Interviewer: What is the target?

Designer: A DUF4116 domain-containing protein from Naegleria gruberi, possibly just one domain of it.

Interviewer: The target sequence is: MVWHLKFVDESLKQDREIVLEAVKQIGSAIELTDESFKRDREFILQVVKHNESVLVFADRSLKRDREIVLQAIKQNRVAIGYADESLQKDGGFLLESGIKSRTDREFVLEAVKQDGLALKYADESLRRDREIVLQAVLQNGLAIE

The starting design, a 64-residue minibinder, is: SEEEEEEEEEAEEEEAFYQAVAAISSLANSGLISLRELVRLLKELSEPDKEIRRRRRRRRARRQ

The predicted pose of the binder on its target:
Amino acid sequence: MVWHLKFVDESLKQDREIVLEAVKQIGSAIELTDESFKRDREFILQVVKHNESVLVFADRSLKRDREIVLQAIKQNRVAIGYADESLQKDGGFLLESGIKSRTDREFVLEAVKQDGLALKYADESLRRDREIVLQAVLQNGLAIE
Amino acid sequence: SEEEEEEEEEAEEEEAFYQAVAAISSLANSGLISLRELVRLLKELSEPDKEIRRRRRRRRARRQ
């Protein structure tokens, strides 16, 4: 382990490999690094696989990024709370990520009324439910695929 | 029936989890708590949530 910040030149706090290892161990360390890392999609995606709490410090655009947020939730379900409000309220995303059960009929029905493509995340039994399928198709005809 | 009661219990637990996370997030979005406090509070929810989900998996396995 022996890593001593007192020996780190300021320019090395911009070094991607050094920053990556530091943030994997201590998520808040990203606040001490160059601001560009908070906006770096590939960096944030890589880090959240090891430390999902880093997401809370990322740029807002990355907190809306479905792939990044899914990966963070995979590490710990509470990471939905680090996501942008738009994803926290997106019924299809909540079904995709498993935050809401895919067998919850009332939730699935409301989700497809909002976005018919959410049907693809519903449990198999609900994808055969006439009312749910009808509402999904009425919202978006492509939902039948 | 016992199966219906378990499904209701699970739905209530899922709603409670989601609402707790949303409430804590809302405090952070409103500036009432810091990002550090947001992380701490959400991590405090993590272990109880994992235990509830482990209990559900054990319960389903026993029914098979």

Where does it sit?

Designer: Two binder helices lie across a largely helical site. The first runs along the target's Arg77, Ile80, Gln88 and the loop around Lys100, and the second covers its Val56, Phe57, Val78 and Tyr82. All structures and binding outcomes here are computer predictions, not measurements.

Interviewer: Take a variant of the second helix, with histidine in place of Arg36, isoleucine in place of Val39 and glutamine in place of Arg53.

Designer: Arg36 has no steady contact, Val39 rests on the target's Ser53, Val56 and Tyr82, and Arg53 lies against the target's Arg77. Predicted affinity is higher, so this becomes the incumbent, the best design so far. His36 hydrogen-bonds to the target's Glu31, and both it and Ile39 reach the target's Phe57. Gln53 still touches Arg77, without the like-charge repulsion. Any of these could contribute.

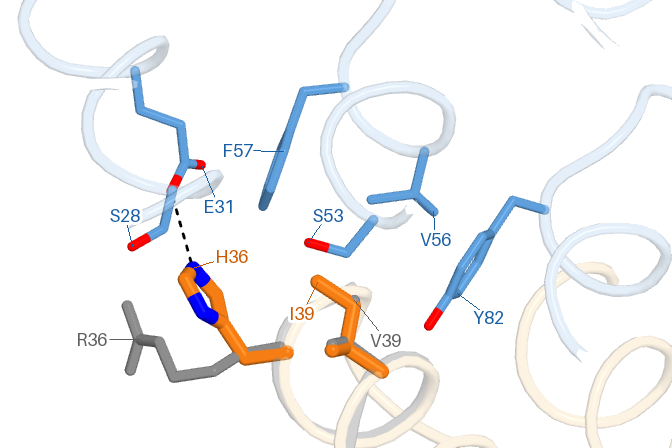
Isoleucine in place of Val39 and histidine in place of Arg36 near the target's Glu31 and Phe57, with old side chains gray, new ones orange and target residues blue. Here and below, any dashes link polar atoms that lie close in one sampled model; the text counts only contacts that most of the models share.

Interviewer: What about aspartate in place of Tyr18 and asparagine in place of Lys50?

Designer: Tyr18, on the first helix, hydrogen-bonds to the backbone of the target's Gln88 and leans on its Leu94 and Lys100. Lys50 has no lasting partner. The variant scores far below the incumbent, with no reliable pose. Replacing a large ring with a short, charged group beside a leucine is the likelier cause.

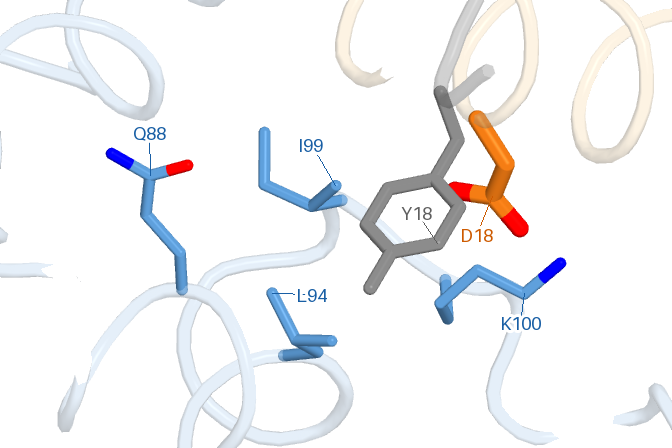
Aspartate in place of Tyr18, overlaid on the earlier pose, near the target's Gln88, Leu94 and Lys100.

Interviewer: And glutamine in place of Ser25, isoleucine in place of Leu35 and phenylalanine in place of Arg56?

Designer: Ser25, on the first helix, hydrogen-bonds to the target's Gln88 and Gly81 backbone. On the second, Leu35 covers the target's Val56 and Phe57, and Arg56 grazes its Ser101. The set is predicted to destabilize the complex severely, leaving the binder's placement uncertain. Glutamine may be too long for a spot so near the target's backbone, though it isn't tested alone.

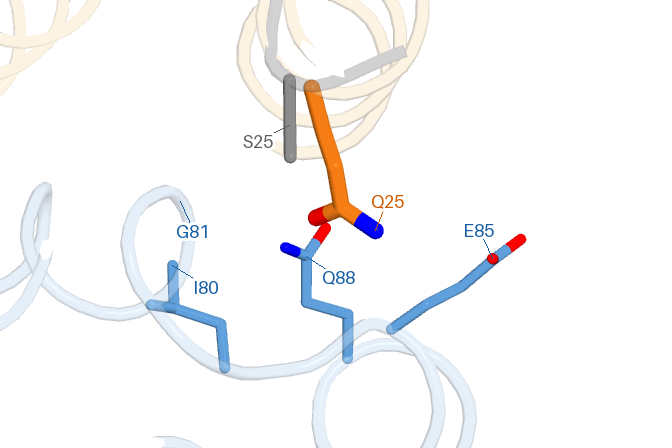
Glutamine in place of Ser25, overlaid on the earlier pose, near the target's Gly81 and Gln88.

Interviewer: Suppose it's valine in place of Ser25, with glycine in place of Ser46.

Designer: Ser25 has those same bonds, and Ser46, on the second helix, hydrogen-bonds to the target's Asn76. This comes out far behind in the prediction, and no convincing pose emerges. Neither new side chain can hydrogen-bond, and glycine may also loosen the helix.

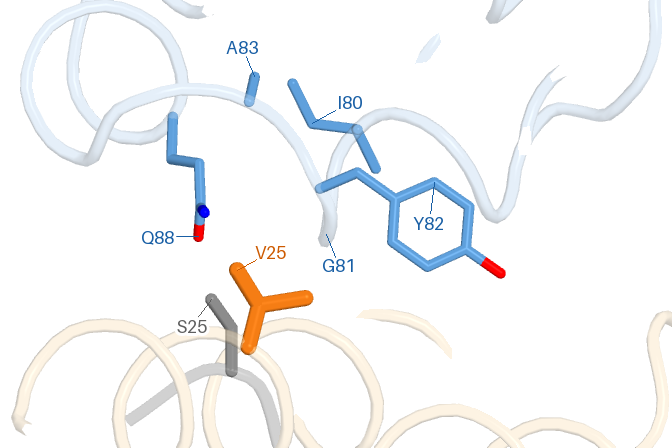
Valine in place of Ser25, overlaid on the earlier pose, near the target's Ile80, Gly81 and Gln88.

Interviewer: How about methionine in place of Ser25 and asparagine in place of Asp49?

Designer: Ser25 links to the target's Gly81 and Gln88, while Asp49, on the second helix, forms a salt bridge with its Arg77. Predicted affinity is much lower, with no dependable pose. Methionine brings bulk and no hydroxyl, and asparagine lacks the charge, so either could be responsible.

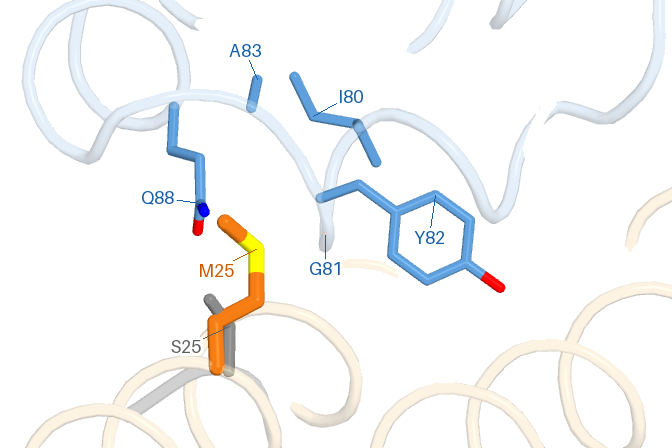
Methionine in place of Ser25, overlaid on the earlier pose, near the target's Gly81 and Gln88.

Interviewer: Consider proline in place of Glu15, phenylalanine in place of Leu45 and glutamine in place of Asp49.

Designer: Glu15 pairs with the target's Lys100 and Asp49 with its Arg77, while Leu45 only brushes its Val78. The variant scores well below the incumbent and can't be placed with confidence. The charges behind those salt bridges are gone, and proline probably disrupts the first helix.

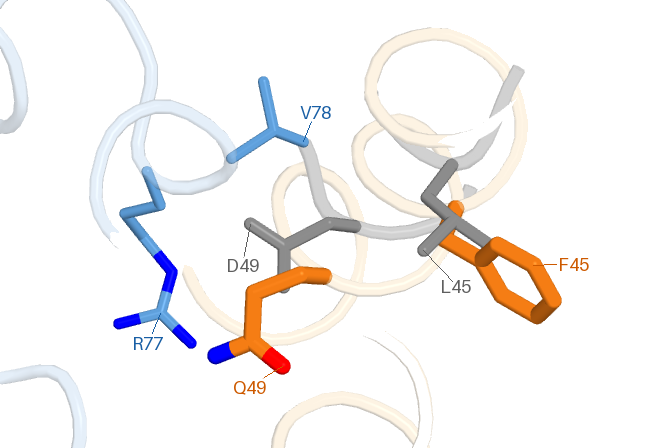
Glutamine in place of Asp49 and phenylalanine in place of Leu45, overlaid on the earlier pose, near the target's Arg77 and Val78.

Interviewer: What happens with leucine in place of Tyr18 and tyrosine in place of Ser46?

Designer: Tyr18 bonds to the target's Gln88 backbone and touches its Leu94 and Lys100, and Ser46 bonds to its Asn76. The pair comes out behind in the prediction. Leu18 sits against the target's Leu94, Ile99 and Lys100, and Tyr46 against Asn76, but the hydrogen bonds are lost. Added nonpolar contact apparently doesn't make up for them.

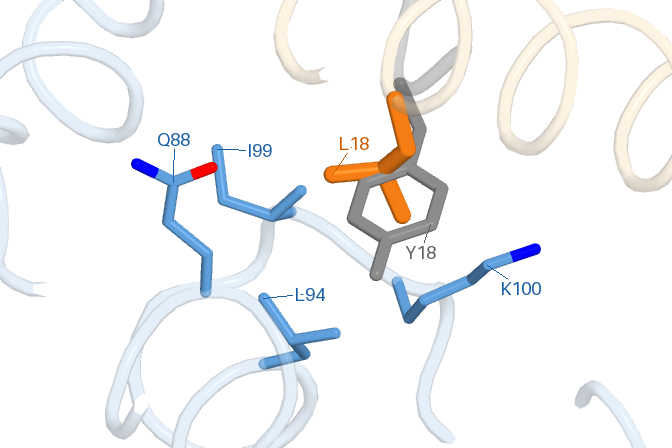
Leucine in place of Tyr18 beside the target's Gln88, Leu94, Ile99 and Lys100.

Interviewer: And glutamate in place of Phe17, with glutamate in place of Lys43?

Designer: Phe17, on the first helix, lies over the target's Arg77 and Val78. Lys43, on the second, skims its Glu52, Ser53 and Tyr82. Predicted affinity is far lower, and the pose is unresolved. An acid might seem to suit Arg77, but it is probably a poor substitute for a ring covering valine. Glu43 could also repel Glu52.

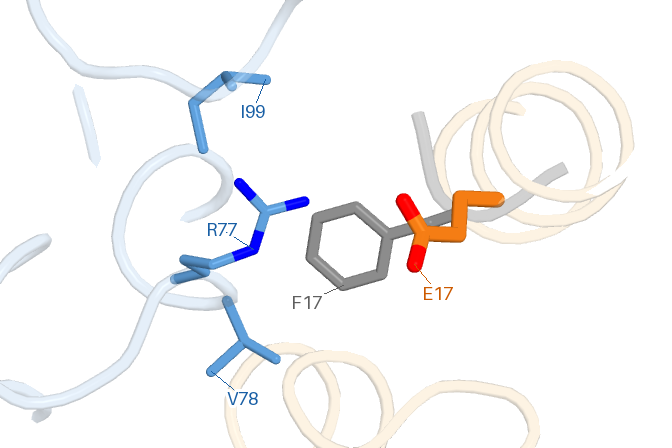
Glutamate in place of Phe17, overlaid on the earlier pose, near the target's Arg77 and Val78.

Interviewer: What of asparagine in place of Ser25 and valine in place of Ile39?

Designer: Ser25 bonds to the target's Gly81 and Gln88, and Ile39 spans its Ser53, Val56, Phe57 and Tyr82. These mutations are predicted to destabilize the complex greatly. Asn25 keeps the bond to Gln88 but merely touches Gly81, and Val39 loses Ser53 and Phe57. The binder's Leu35 and Leu38 also shed contacts, suggesting a looser fit along the second helix.

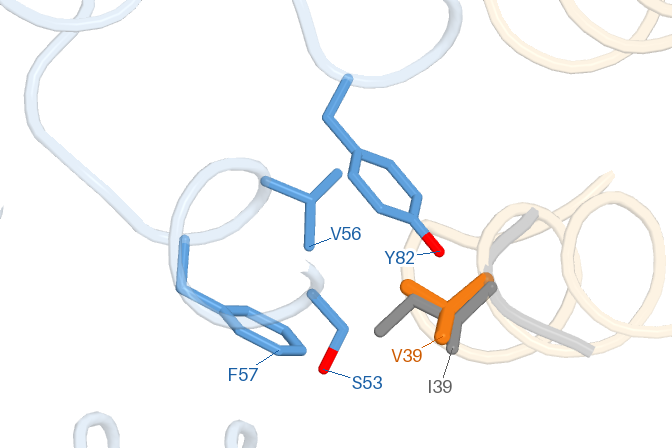
Valine in place of Ile39 beside the target's Ser53, Val56, Phe57 and Tyr82.

Interviewer: Take aspartate in place of Glu14 and glycine in place of Ala20.

Designer: Both are on the first helix. In the incumbent, Glu14 touches the target's Lys100 and bonds to its Ser101 backbone, but lies near its negative Asp104. Ala20 has no steady contact. The variant scores above the incumbent and replaces it. Asp14 keeps the backbone bond and forms a salt bridge with the target's Arg77, so the shorter acid seems to put its charge in a better spot. Gly20 stays out of contact, though an indirect effect is possible.

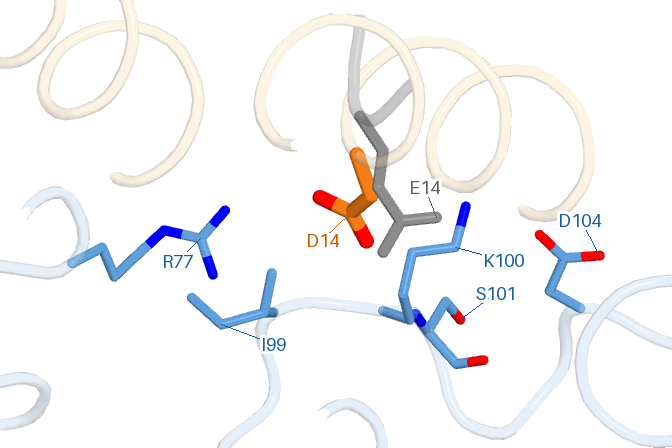
Aspartate in place of Glu14 among the target's Arg77, Ser101 and Asp104.

Interviewer: How about arginine in place of Glu7, glutamate in place of Leu38 and alanine in place of Asp49?

Designer: Glu7 touches the target's Thr103, Leu38 rests on its Tyr82, and Asp49 pairs with its Arg77. In the prediction, this comes out a long way behind. Arg7 and Glu38 hardly meet the target, and Ala49 has no steady partner. Losing the salt bridge and putting a charge by a nonpolar patch are both plausible costs.

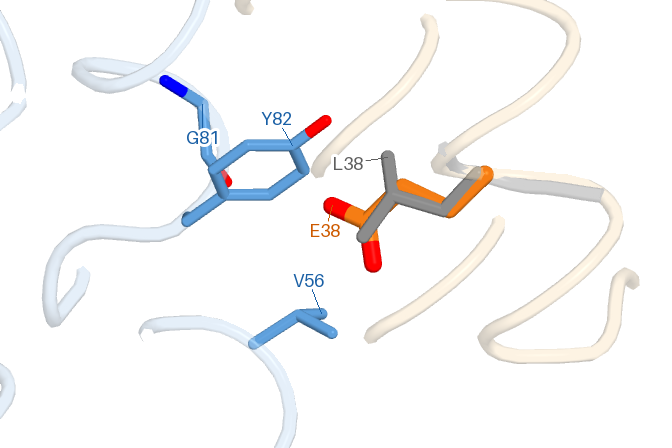
Glutamate in place of Leu38 beside the target's Val56, Gly81 and Tyr82.

Interviewer: And glutamate in place of Ala11, glutamate in place of Asp14 and threonine in place of Ser25?

Designer: Ala11 sits against the target's Asp104, Asp14 links its Arg77 and Ser101, and Ser25 bonds to its Gly81 and Gln88. Predicted affinity is much lower. Glu11 makes no steady contact, perhaps repelled by Asp104, and Glu14 keeps Arg77 but loses Ser101. Thr25 touches Gly81 and Gln88 without hydrogen-bonding, and the binder's Tyr18 loses its bond too. Even an extra methyl may crowd position 25.

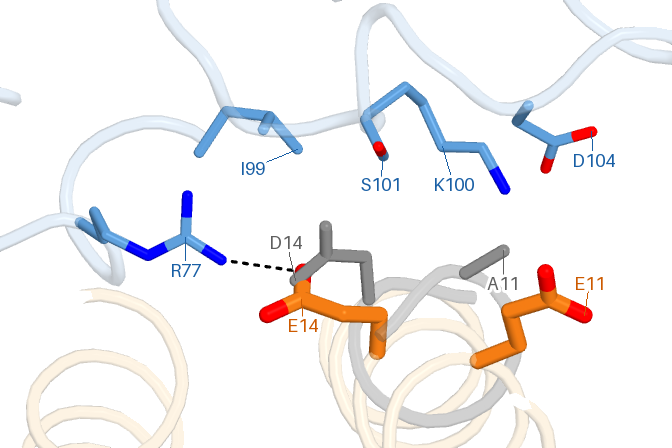
Glutamate in place of both Asp14 and Ala11 near the target's Arg77, Ser101 and Asp104.

Interviewer: Suppose it's glutamine in place of Tyr18 and tryptophan in place of Leu38.

Designer: Tyr18 now lies on the target's Leu94 and Ile99, still bonded to its Gln88 backbone, and Leu38 meets its Tyr82. The variant scores far below the incumbent, without a trustworthy pose. Glutamine can hydrogen-bond but lacks the ring's broad surface, and tryptophan may be too bulky.

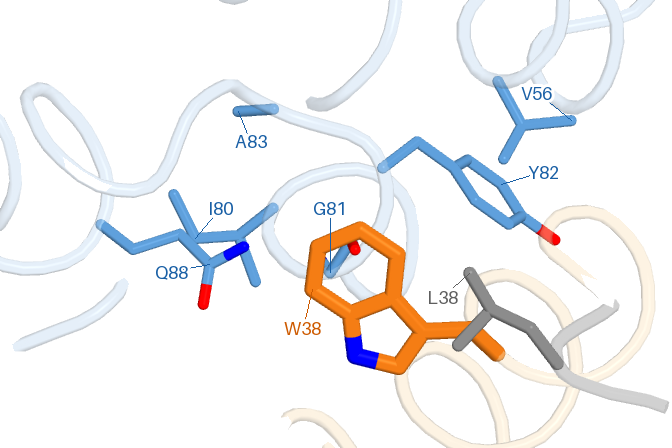
Tryptophan in place of Leu38, overlaid on the earlier pose, near the target's Val56, Gly81 and Tyr82.

Interviewer: What about leucine in place of Ile39 and methionine in place of Leu45?

Designer: Ile39 covers the target's Ser53, Val56, Phe57 and Tyr82, while Leu45 grazes its Val78. Predicted affinity is essentially unchanged, so the incumbent stays. Both replacements keep the same partners, although the binder's Leu38 slips off Tyr82. These positions seem to tolerate similar nonpolar side chains.

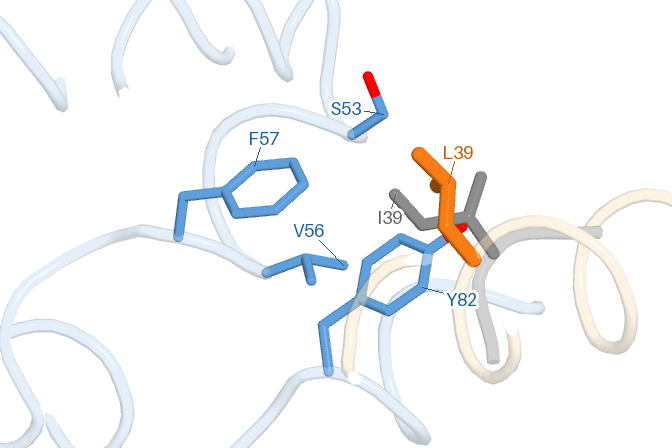
Leucine in place of Ile39 beside the target's Ser53, Val56, Phe57 and Tyr82.

Interviewer: And arginine in place of Ala11, with serine in place of Val21?

Designer: On the first helix, Ala11 touches the target's Asp104 and Val21 its Ile80. The pair is predicted to destabilize the complex heavily, and no pose is credible. Arginine could complement Asp104 but may lack room, while serine gives up a nonpolar match for Ile80.

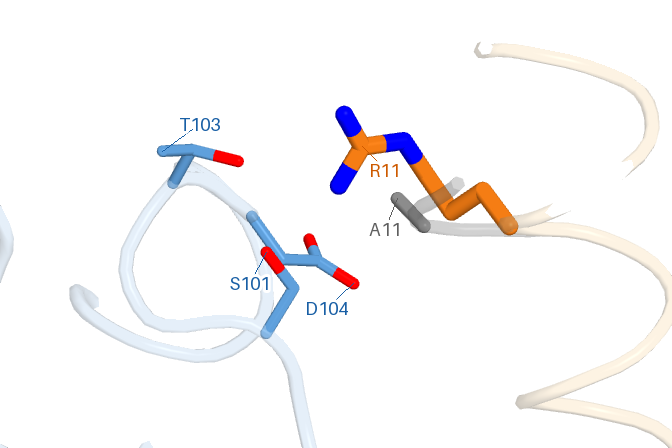
Arginine in place of Ala11, overlaid on the earlier pose, near the target's Thr103 and Asp104.

Interviewer: How about methionine in place of Ala22 and valine in place of Leu35?

Designer: Ala22, on the first helix, scarcely reaches the target's Gln88, and Leu35 lies on its Val56 and Phe57. This comes out ahead in the prediction and becomes the incumbent. Met22 settles against the target's Ile80 and Gln88, Val35 keeps leucine's partners, and the binder's Ser46 gains contact with the target's Val78. Methionine filling spare room is a plausible reason, though it isn't isolated.

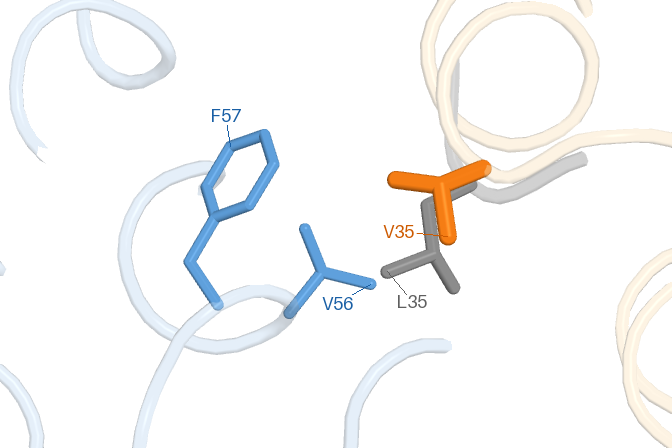
Valine in place of Leu35 beside the target's Val56 and Phe57.

Interviewer: Which design is best overall?

Designer: That one, carrying Asp14, Gly20, Met22, Val35, His36, Ile39 and Gln53. Its predicted affinity is far higher than the starting design's, and its interface is confidently modelled.

Its sequence is: SEEEEEEEEEAEEDEAFYQGVMAISSLANSGLISVHELIRLLKELSEPDKEIQRRRRRRRARRQ

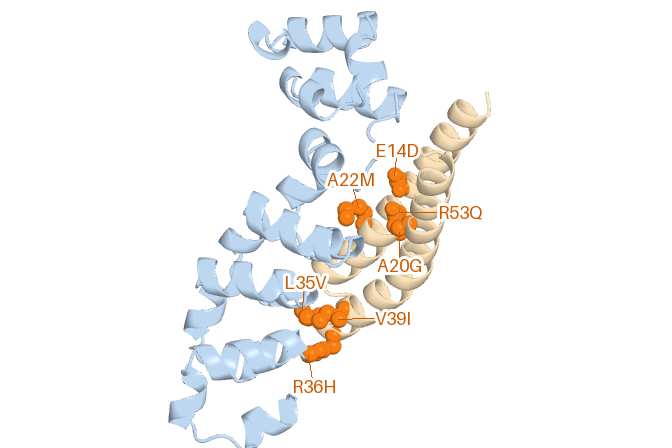
The final complex, with the target pale blue, the binder pale orange and side chains that differ from the start as orange spheres.

Interviewer: So what does this target want from a binder?

Designer: The predictions favor nonpolar packing held in place by precise polar contacts, although mutations always come in groups, so individual roles are inferred. On the binder's first helix, that means Phe17 over the target's Arg77 and Val78, Val21 and Met22 on its Ile80, and Tyr18 covering its Leu94 and Ile99 while bonding to its Gln88 backbone. A small Ser25 suits the target's Gly81 and Gln88; every variant replacing it scores far lower.

On the second helix, they favor medium-sized nonpolar side chains at 35, 38, 39 and 42, against the target's Val56, Phe57, Val78 and Tyr82. The target's Arg77 is best met by the binder's Asp14 and Asp49, with a neutral residue at 53, and its Lys100 by Glu15. The things to avoid are enlarging binder positions 11 or 25, removing the rings at 17 or 18, neutralizing 49, and putting charge into the nonpolar patches.